The target, a DUF4878 domain-containing protein from Alcaligenaceae: MSFGFFLTACGGSSKPYEKTAIEFIEAMYNGQGDKVQKMIYIPAEELKEPGIEEMVKGKMAAAAHDAKKQADQYGGLKNVTVLESSHDESGKRADVRLALAFKNGPEGSREERVDLIKDGSTWKVNLD

The starting binder, a 122-residue nanobody: QVQLQESGGGLVQAGGSLRLSCAASGRTLSNYQMGWFRQAPGKEREFVAAVYGSGDVFYNADSVKGRFTISRDNAKNTVSLQMNSLKPEDTAVYYCAALDKDVKVRRENFYWGQGTQVTVSS

Here is the predicted structure of the unmutated complex.
């Protein structure tokens, strides 16, 4: 196989925002509130406000708790698949649509949408 | 929109306990994430504890972990803070706070009570 197709056709196109979106949904449906809260984008000016970070942490922990309860009704999360994704012209905002499969779930898959913002070199989840 | 009123503050000896209560009117708390904050003289308001959903999920600041317990009673439209093993550094005005679960976590979206004074003597 030709070595060159990885360098040119992909254009360094590992889609880190897809990877982040998958990781976020996996953490959510596995109830990993601590991991989820570290993945959330909070503007620097809001981080300076008393209690904002803590309230975001608690909100995301509650969301992960509920997502895990939903997953457990169907034997737990099986896998997460990207259905489609896009990024804006700046390459700093992305949107990922995902399908969730559960181990004992119904035929239809659950879908989730994750909005992301690139914060420095790291993709974070935007709750806007 | 939602109106919050704290009660249960007062003077207590170090090592003692107090239970704060926050009653809501105007809106039911079932759609709100609830918290307690406190402000000591000359300091910024700081987070103490929050409770989410039906009360199954809560989060405490490290400084009060293991000593304070937040809880909610949606049927009574109240949130409580059980404060055990109180220390002089817990002396502050304690504020109940509410955030609609469907809005972004931002300072301008919080509803605040009037506050209740807690004083812990050594």
């Amino acid at each position: 196989m030709s070595f060159g197709f990885f360098l040119t056709a992909c254009g360094g196109s590992s889609k880190p925002y897809e990877k982040t979106a998958i990781e976020f949904i996996e953490a959510m449906y596995n109830g990993q509130g601590d991991k989820v809260q570290k993945m959330i984008y909070i503007p620097a000016e809001e981080l300076k406000e008393p209690g904002i970070e803590e309230m975001v942490k608690g909100k995301m922990a509650a969301a992960a708790h509920d997502a895990k309860k939903q997953a457990d009704q169907y034997g737990g999360l099986k896998n997460v698949t990207v259905l489609e994704s896009s990024h804006d012209e700046s390459g700093k905002r992305a949107d990922v649509r995902l399908a969730l499969a559960f181990k004992n779930g119904p035929e239809g898959s659950r879908e989730e949408r994750v909005d992301l913002i690139k914060d420095g070199s790291t993709w974070k989840v935007n709750l806007d | 929109q939602v109106q919050l009123q704290e009660s249960g503050g007062g003077l207590v000896q170090a090592g003692g306990s107090l239970r704060l209560s926050c009653a809501a009117s105007g809106r039911t708390l079932s759609n709100y994430q609830m918290g307690w904050f406190r402000q000591a003289p000359g300091k910024e308001r700081e987070f103490v504890a929050a409770v989410y959903g039906s009360g199954d999920v809560f989060y405490n600041a490290d400084s009060v972990k293991g000593r304070f317990t937040i809880s909610r009673d949606n049927a009574k439209n109240t949130v409580s803070l059980q404060m055990n093993s109180l220390k002089p550094e817990d002396t502050a005005v304690y504020y109940c706070a509410a955030l609609d679960k469907d809005v972004k976590v931002r300072r301008e979206n919080f509803y605040w009570g009037q506050g209740t004074q807690v004083t812990v003597s050594s």

The site was mostly helical, centred on target Met55, Gly58, Lys59 and Ala62, with acidic residues such as Glu49 and Asp128 around it. The nanobody met it with CDR2, CDR3 and parts of CDR1 and the framework. Numbering is sequential along each chain and follows no antibody scheme. All structures and outcomes here were computed, and none came from an assay. Each trial was built on the incumbent, the best design up to that point.

Carrying tyrosine 52 to valine and valine 57 to glutamate, both in CDR2, the binder was predicted to bind less well than the starting design, which stayed the incumbent. Binder Tyr52 had hydrogen-bonded to the backbone of target Met55 and covered Gly58, Lys59 and Ala62, while binder Val57 lay against target Ala61, Ala62 and His65. The variant could not be placed reliably. Shrinking the ring or charging a packing position could each have been responsible.

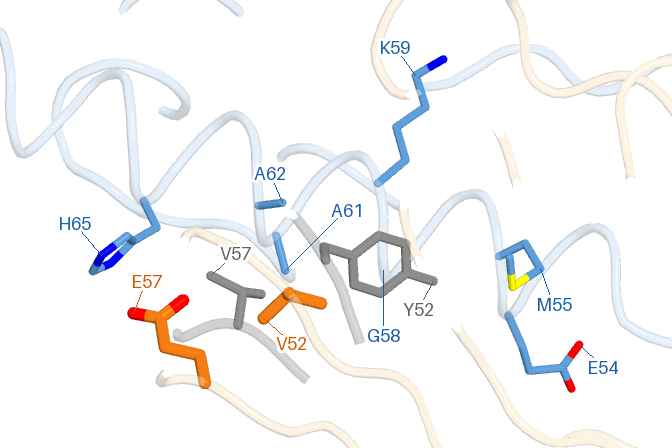
Tyrosine 52 to valine and valine 57 to glutamate, with old side chains gray, new ones orange, and target residues including Met55, Ala62 and His65 blue. Only one of the repeated predictions is pictured each time, with dashes for its possible hydrogen bonds; the text follows the consensus of the predictions, so the two can differ.

The predicted effect of valine 103 to lysine, in CDR3, was about neutral, and the substitution was not kept. Both residues hydrogen-bonded to target Lys59 through their own backbone, which probably explains why the side chain mattered little.

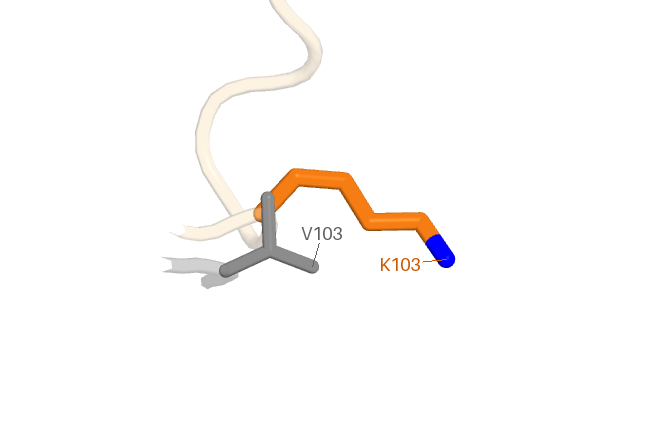
Valine 103 to lysine, with no target residue near enough to draw.

Leucine 99 to asparagine with valine 105 to glutamate pushed modelled binding sharply downward. In the incumbent, both CDR3 residues had rested on target Met55, and binder Val105 also reached target Ile52 and Val56. No dependable pose emerged, plausibly because polar groups would have had to shed water against a hydrophobic patch.

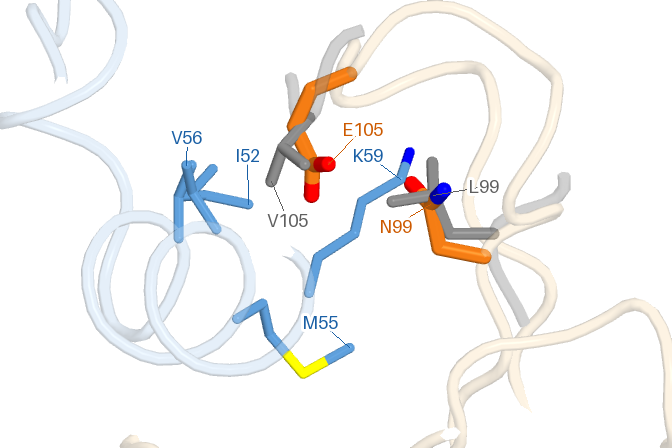
Leucine 99 to asparagine and valine 105 to glutamate, beside target Ile52, Met55, Val56 and Lys59.

In silico, the affinity of the tyrosine 52 to phenylalanine variant improved, and it became the incumbent. The ring stayed against target Met55, Gly58 and Lys59 but gave up the backbone hydrogen bond and the contact with target Ala62, while binder Phe47 came away from target Met55. These losses do not explain the gain, though they suggest the hydroxyl was dispensable.

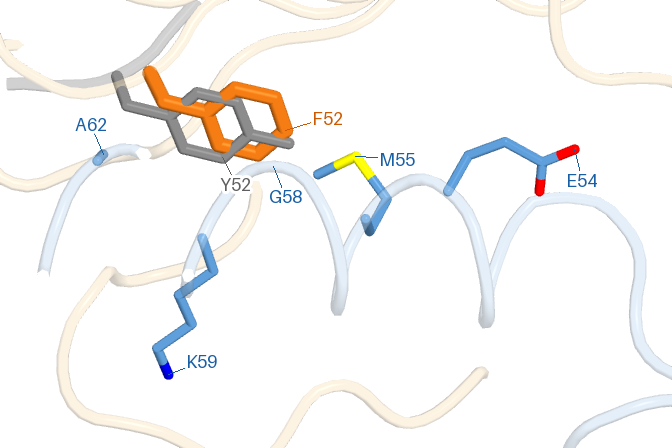
Tyrosine 52 to phenylalanine, with target Met55, Gly58, Lys59 and Ala62.

Introducing phenylalanine 52 to histidine and leucine 99 to methionine greatly lowered predicted affinity. Both original side chains had touched target Met55, and the variant's placement was uncertain. A smaller, more polar ring and a more flexible chain may have covered that surface poorly, but their effects could not be separated.

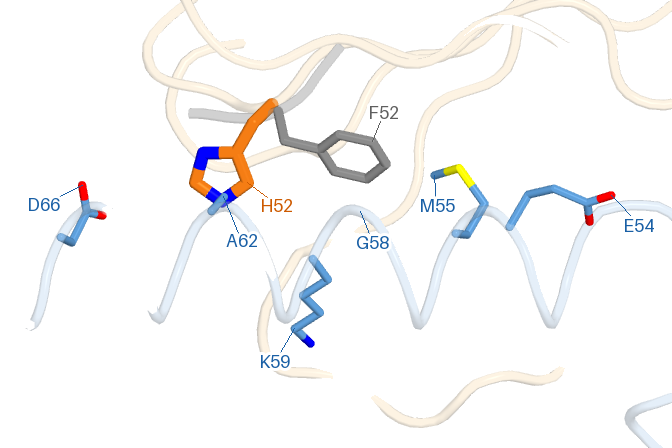
Phenylalanine 52 to histidine, laid onto the earlier design's pose, near target Met55, Gly58, Lys59 and Ala62.

With alanine 50 to serine, leucine 99 to isoleucine, valine 105 to phenylalanine and arginine 107 to leucine, the binder was severely impaired in computed binding. Binder Ala50, in CDR2, had grazed target Met55, binder Leu99 and Val105 had packed against it, and binder Arg107 had paired with target Glu49. Crowding around the methionine is one possibility, but there was no trustworthy pose to check.

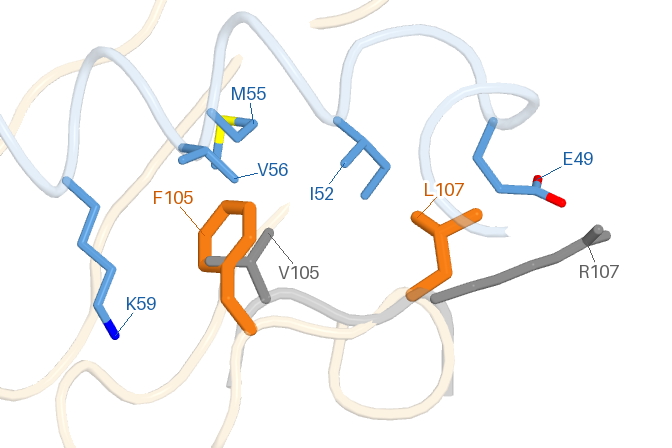
Valine 105 to phenylalanine and arginine 107 to leucine, with target Glu49, Ile52, Met55 and Val56.

The combined effect of glutamine 33 to aspartate, serine 54 to proline, glycine 55 to asparagine and arginine 107 to alanine was favorable for predicted binding, and all four were carried forward. In CDR1, where Gln33 had only brushed target Met55, Asp33 formed a salt bridge with target Lys59. The two CDR2 positions had made no steady contact, but now Pro54 grazed target Asp66 and binder Asn55 hydrogen-bonded to it. Binder Ala107 replaced the salt bridge to target Glu49 with packing against that residue and target Ile52.

Elsewhere, binder Glu44 and Ala50 gained packing, binder Val57 and Leu99 lost some, and binder Val103 lost its hydrogen bond. The new polar pairs may have outweighed the losses, though no substitution was tested alone.

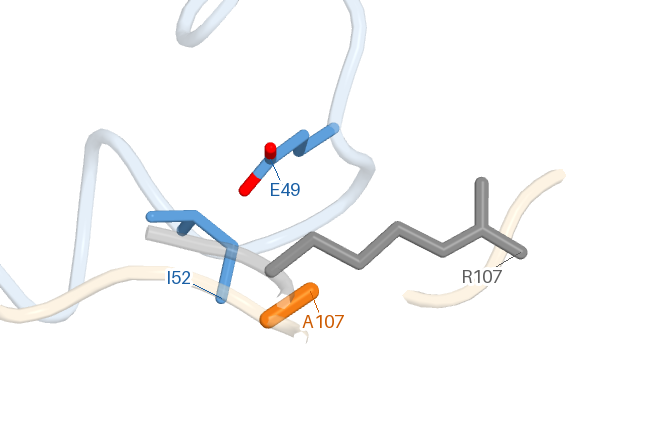
Arginine 107 to alanine, beside target Glu49 and Ile52.

Phenylalanine 52 to leucine with leucine 99 to glutamate drove predicted binding far below the incumbent's. Binder Leu99 had by then no steady contact, and Glu99 gained a salt bridge to target Lys59. However, binder Leu52 and Val105 both lost touch with target Met55, and binder Lys101 lost its backbone hydrogen bond to target Lys59. An extra charge pair apparently could not make up for those losses.

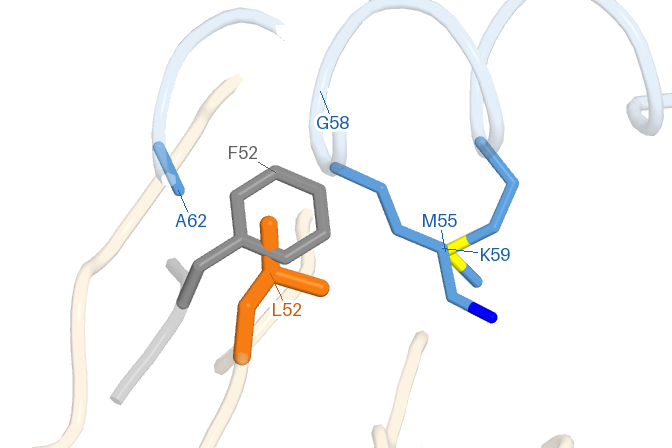
Phenylalanine 52 to leucine, with target Met55, Gly58, Lys59 and Ala62.

The computed affinity of the phenylalanine 52 to glutamine variant declined relative to the incumbent. Glutamine hydrogen-bonded to the backbone of target Met55 and Lys59 and kept much of the packing, but it missed target Ala62, and binder Asp33 lost its salt bridge. A flat ring probably suited this stretch of helix better, since target Gly58, lacking a side chain, leaves an open face to lie on.

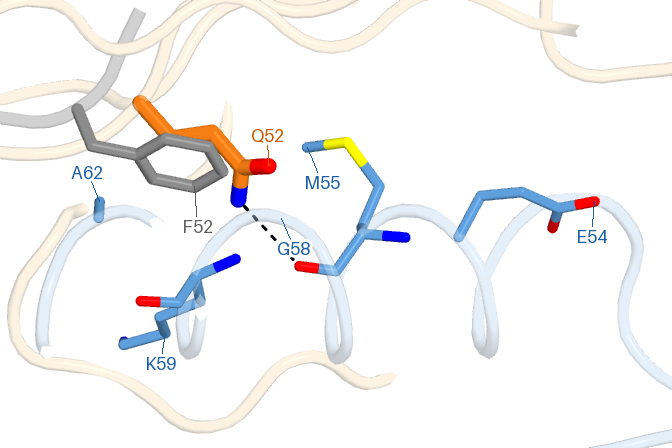
Phenylalanine 52 to glutamine, near target Met55, Gly58, Lys59 and Ala62.

Introducing phenylalanine 52 to tyrosine kept predicted affinity about level, so phenylalanine stayed. Tyrosine preserved the ring's packing and added hydrogen bonds to the backbone of target Met55 and Lys59, while binder Ala50 and Val105 came off target Met55. These changes may have cancelled out. Phenylalanine's earlier advantage thus seemed to depend on the surrounding sequence.

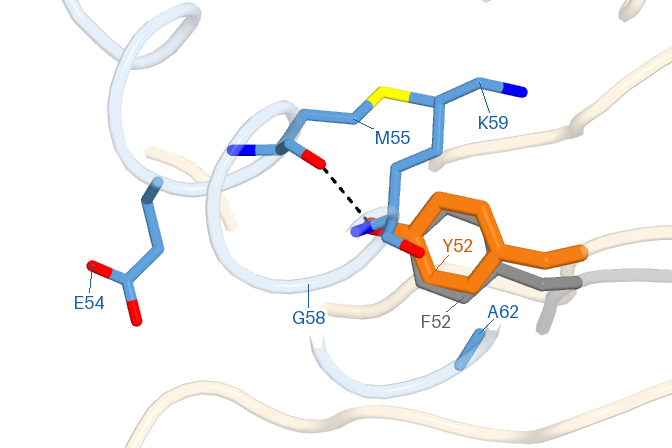
Phenylalanine 52 to tyrosine, alongside target Met55, Gly58, Lys59 and Ala62.

Carrying lysine 104 to arginine in CDR3, the binder was essentially unchanged in modelled binding, and the incumbent stood. Arginine retained the packing and salt bridge with target Asp128 and added a bridge to target Glu46. Such pairs compete with water, which may be why another brought no clear benefit.

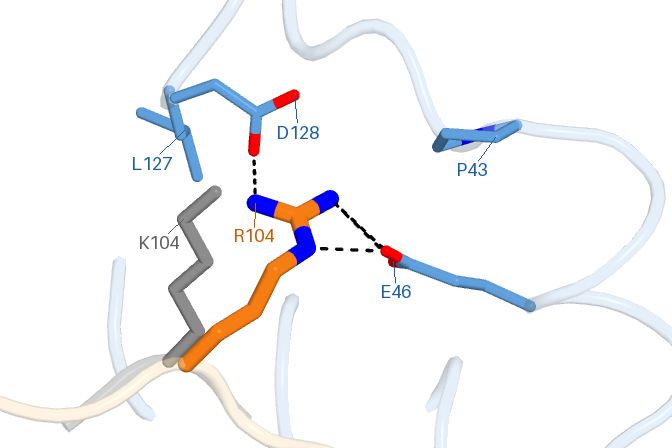
Lysine 104 to arginine, with target Pro43, Glu46, Leu127 and Asp128.

For lysine 101 to methionine with phenylalanine 110 to leucine, both in CDR3, the predicted effect was favorable, giving a new incumbent. Binder Met101 kept the backbone hydrogen bond to target Lys59. Binder Leu110 held on to target Met55 but released target Ile52, and binder Leu99 returned to that methionine as binder Ala50 left it. Removing a positive charge near target Lys59 might have helped, as might the repacking, but the trial could not distinguish them.

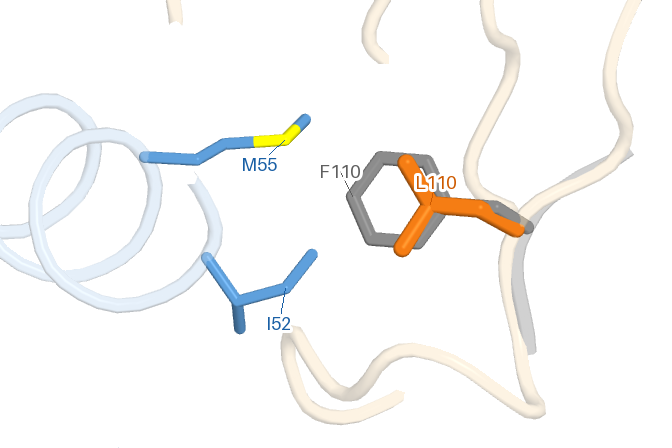
Phenylalanine 110 to leucine, beside target Ile52 and Met55.

Phenylalanine 52 to tryptophan with arginine 106 to histidine sent expected binding steeply downward. Tryptophan kept the ring's contacts and added a hydrogen bond to the backbone of target Gly58. In CDR3, Arg106 had formed salt bridges with target Glu46 and Asp128, whereas histidine only touched and hydrogen-bonded to the glutamate. Binder Tyr59 also lost its hold on target Glu54. The bulkier ring, the lost charge or both could have been the cause.

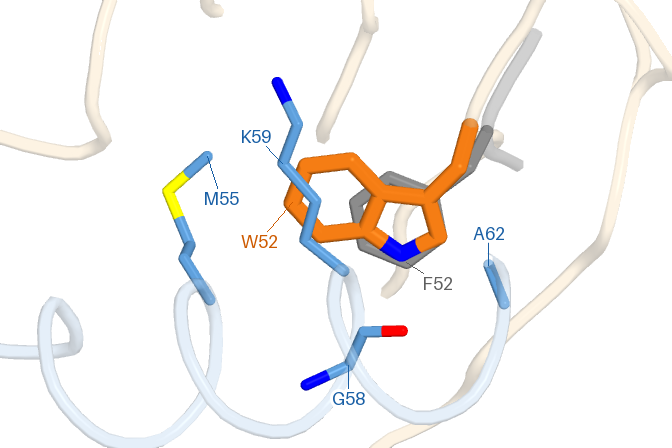
Phenylalanine 52 to tryptophan, with target Met55, Gly58, Lys59 and Ala62.

In silico, the lysine 104 to threonine variant improved on the incumbent's affinity and replaced it. Threonine exchanged the salt bridge with target Asp128 for a hydrogen bond, and it both packed against target Leu127 and hydrogen-bonded to its backbone. Binder Val103 recovered its bond to target Lys59, while binder Arg106 traded its bridge to target Glu46 for packing there and on target Pro43. The short side chain probably let the loop sit more snugly than lysine or arginine had.

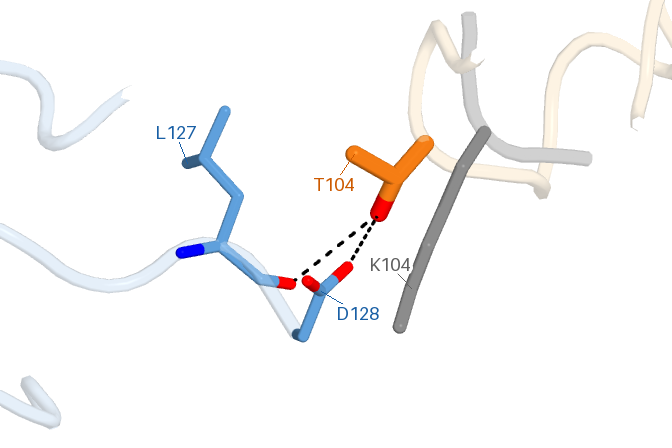
Lysine 104 to threonine, beside target Leu127 and Asp128.

Introducing leucine 110 to glutamate lowered predicted affinity by a wide margin. A side chain that had covered target Met55 gave way to a negative charge near target Glu49, and the pose shifted. Binder Arg45 picked up a salt bridge to that glutamate, but binder Asn55 and Val57 lost target Asp66 and His65, respectively. Repulsion and lost hydrophobic contact were the likely causes.

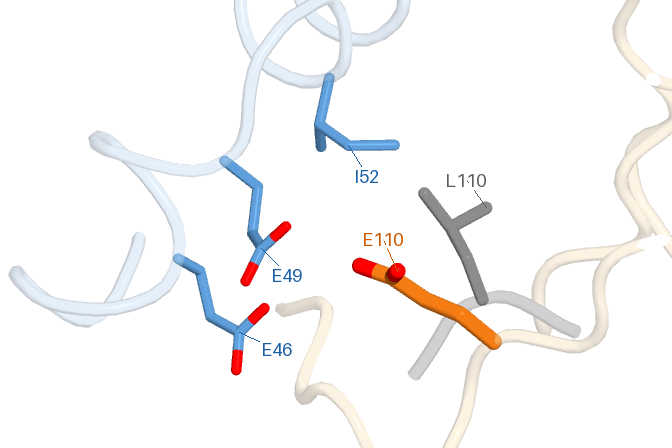
Leucine 110 to glutamate, with the old binder laid onto the new pose, near target Glu46, Glu49 and Ile52.

The best design overall was the one that gained Thr104, having already acquired Asp33, Phe52, Pro54, Asn55, Met101, Ala107 and Leu110. It was predicted to bind far better than the start, and its interface was modelled with confidence.

Its sequence: QVQLQESGGGLVQAGGSLRLSCAASGRTLSNYDMGWFRQAPGKEREFVAAVFGPNDVFYNADSVKGRFTISRDNAKNTVSLQMNSLKPEDTAVYYCAALDMDVTVRAENLYWGQGTQVTVSS

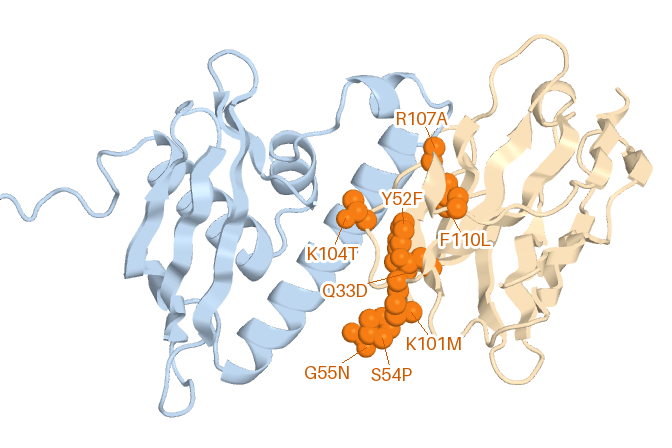
The whole final complex, with the target pale blue, the binder pale orange and the side chains that differ from the start as orange spheres.

Taken together, the predictions favored a binder that surrounds target Met55 with hydrophobic side chains, here Leu99, Val105 and Leu110 backed by framework Phe37 and Phe47. At binder position 52 they favored a six-membered aromatic ring lying over target Gly58, with phenylalanine matching or beating tyrosine. Binder Val57 and Tyr59 extended the packing along the helix.

Around that core, the favored design placed polar partners: Asp33 and the backbone of binder positions 101 and 103 for target Lys59, binder Asn55 for target Asp66, and binder Arg106 for target Asp128. A short hydrogen-bonding residue at binder position 104 suited the target's C-terminus. Of the retained substitutions, only Phe52 and Thr104 showed their benefit alone.

The predictions argued against an acid at binder position 110 and glutamine at 52. They also disfavored every combination that altered binder Leu99 or Val105, or put an aliphatic residue, histidine or tryptophan at 52. Extra hydrogen bonds and salt bridges were no guarantee of better predicted binding, especially when they came at the expense of packing around target Met55.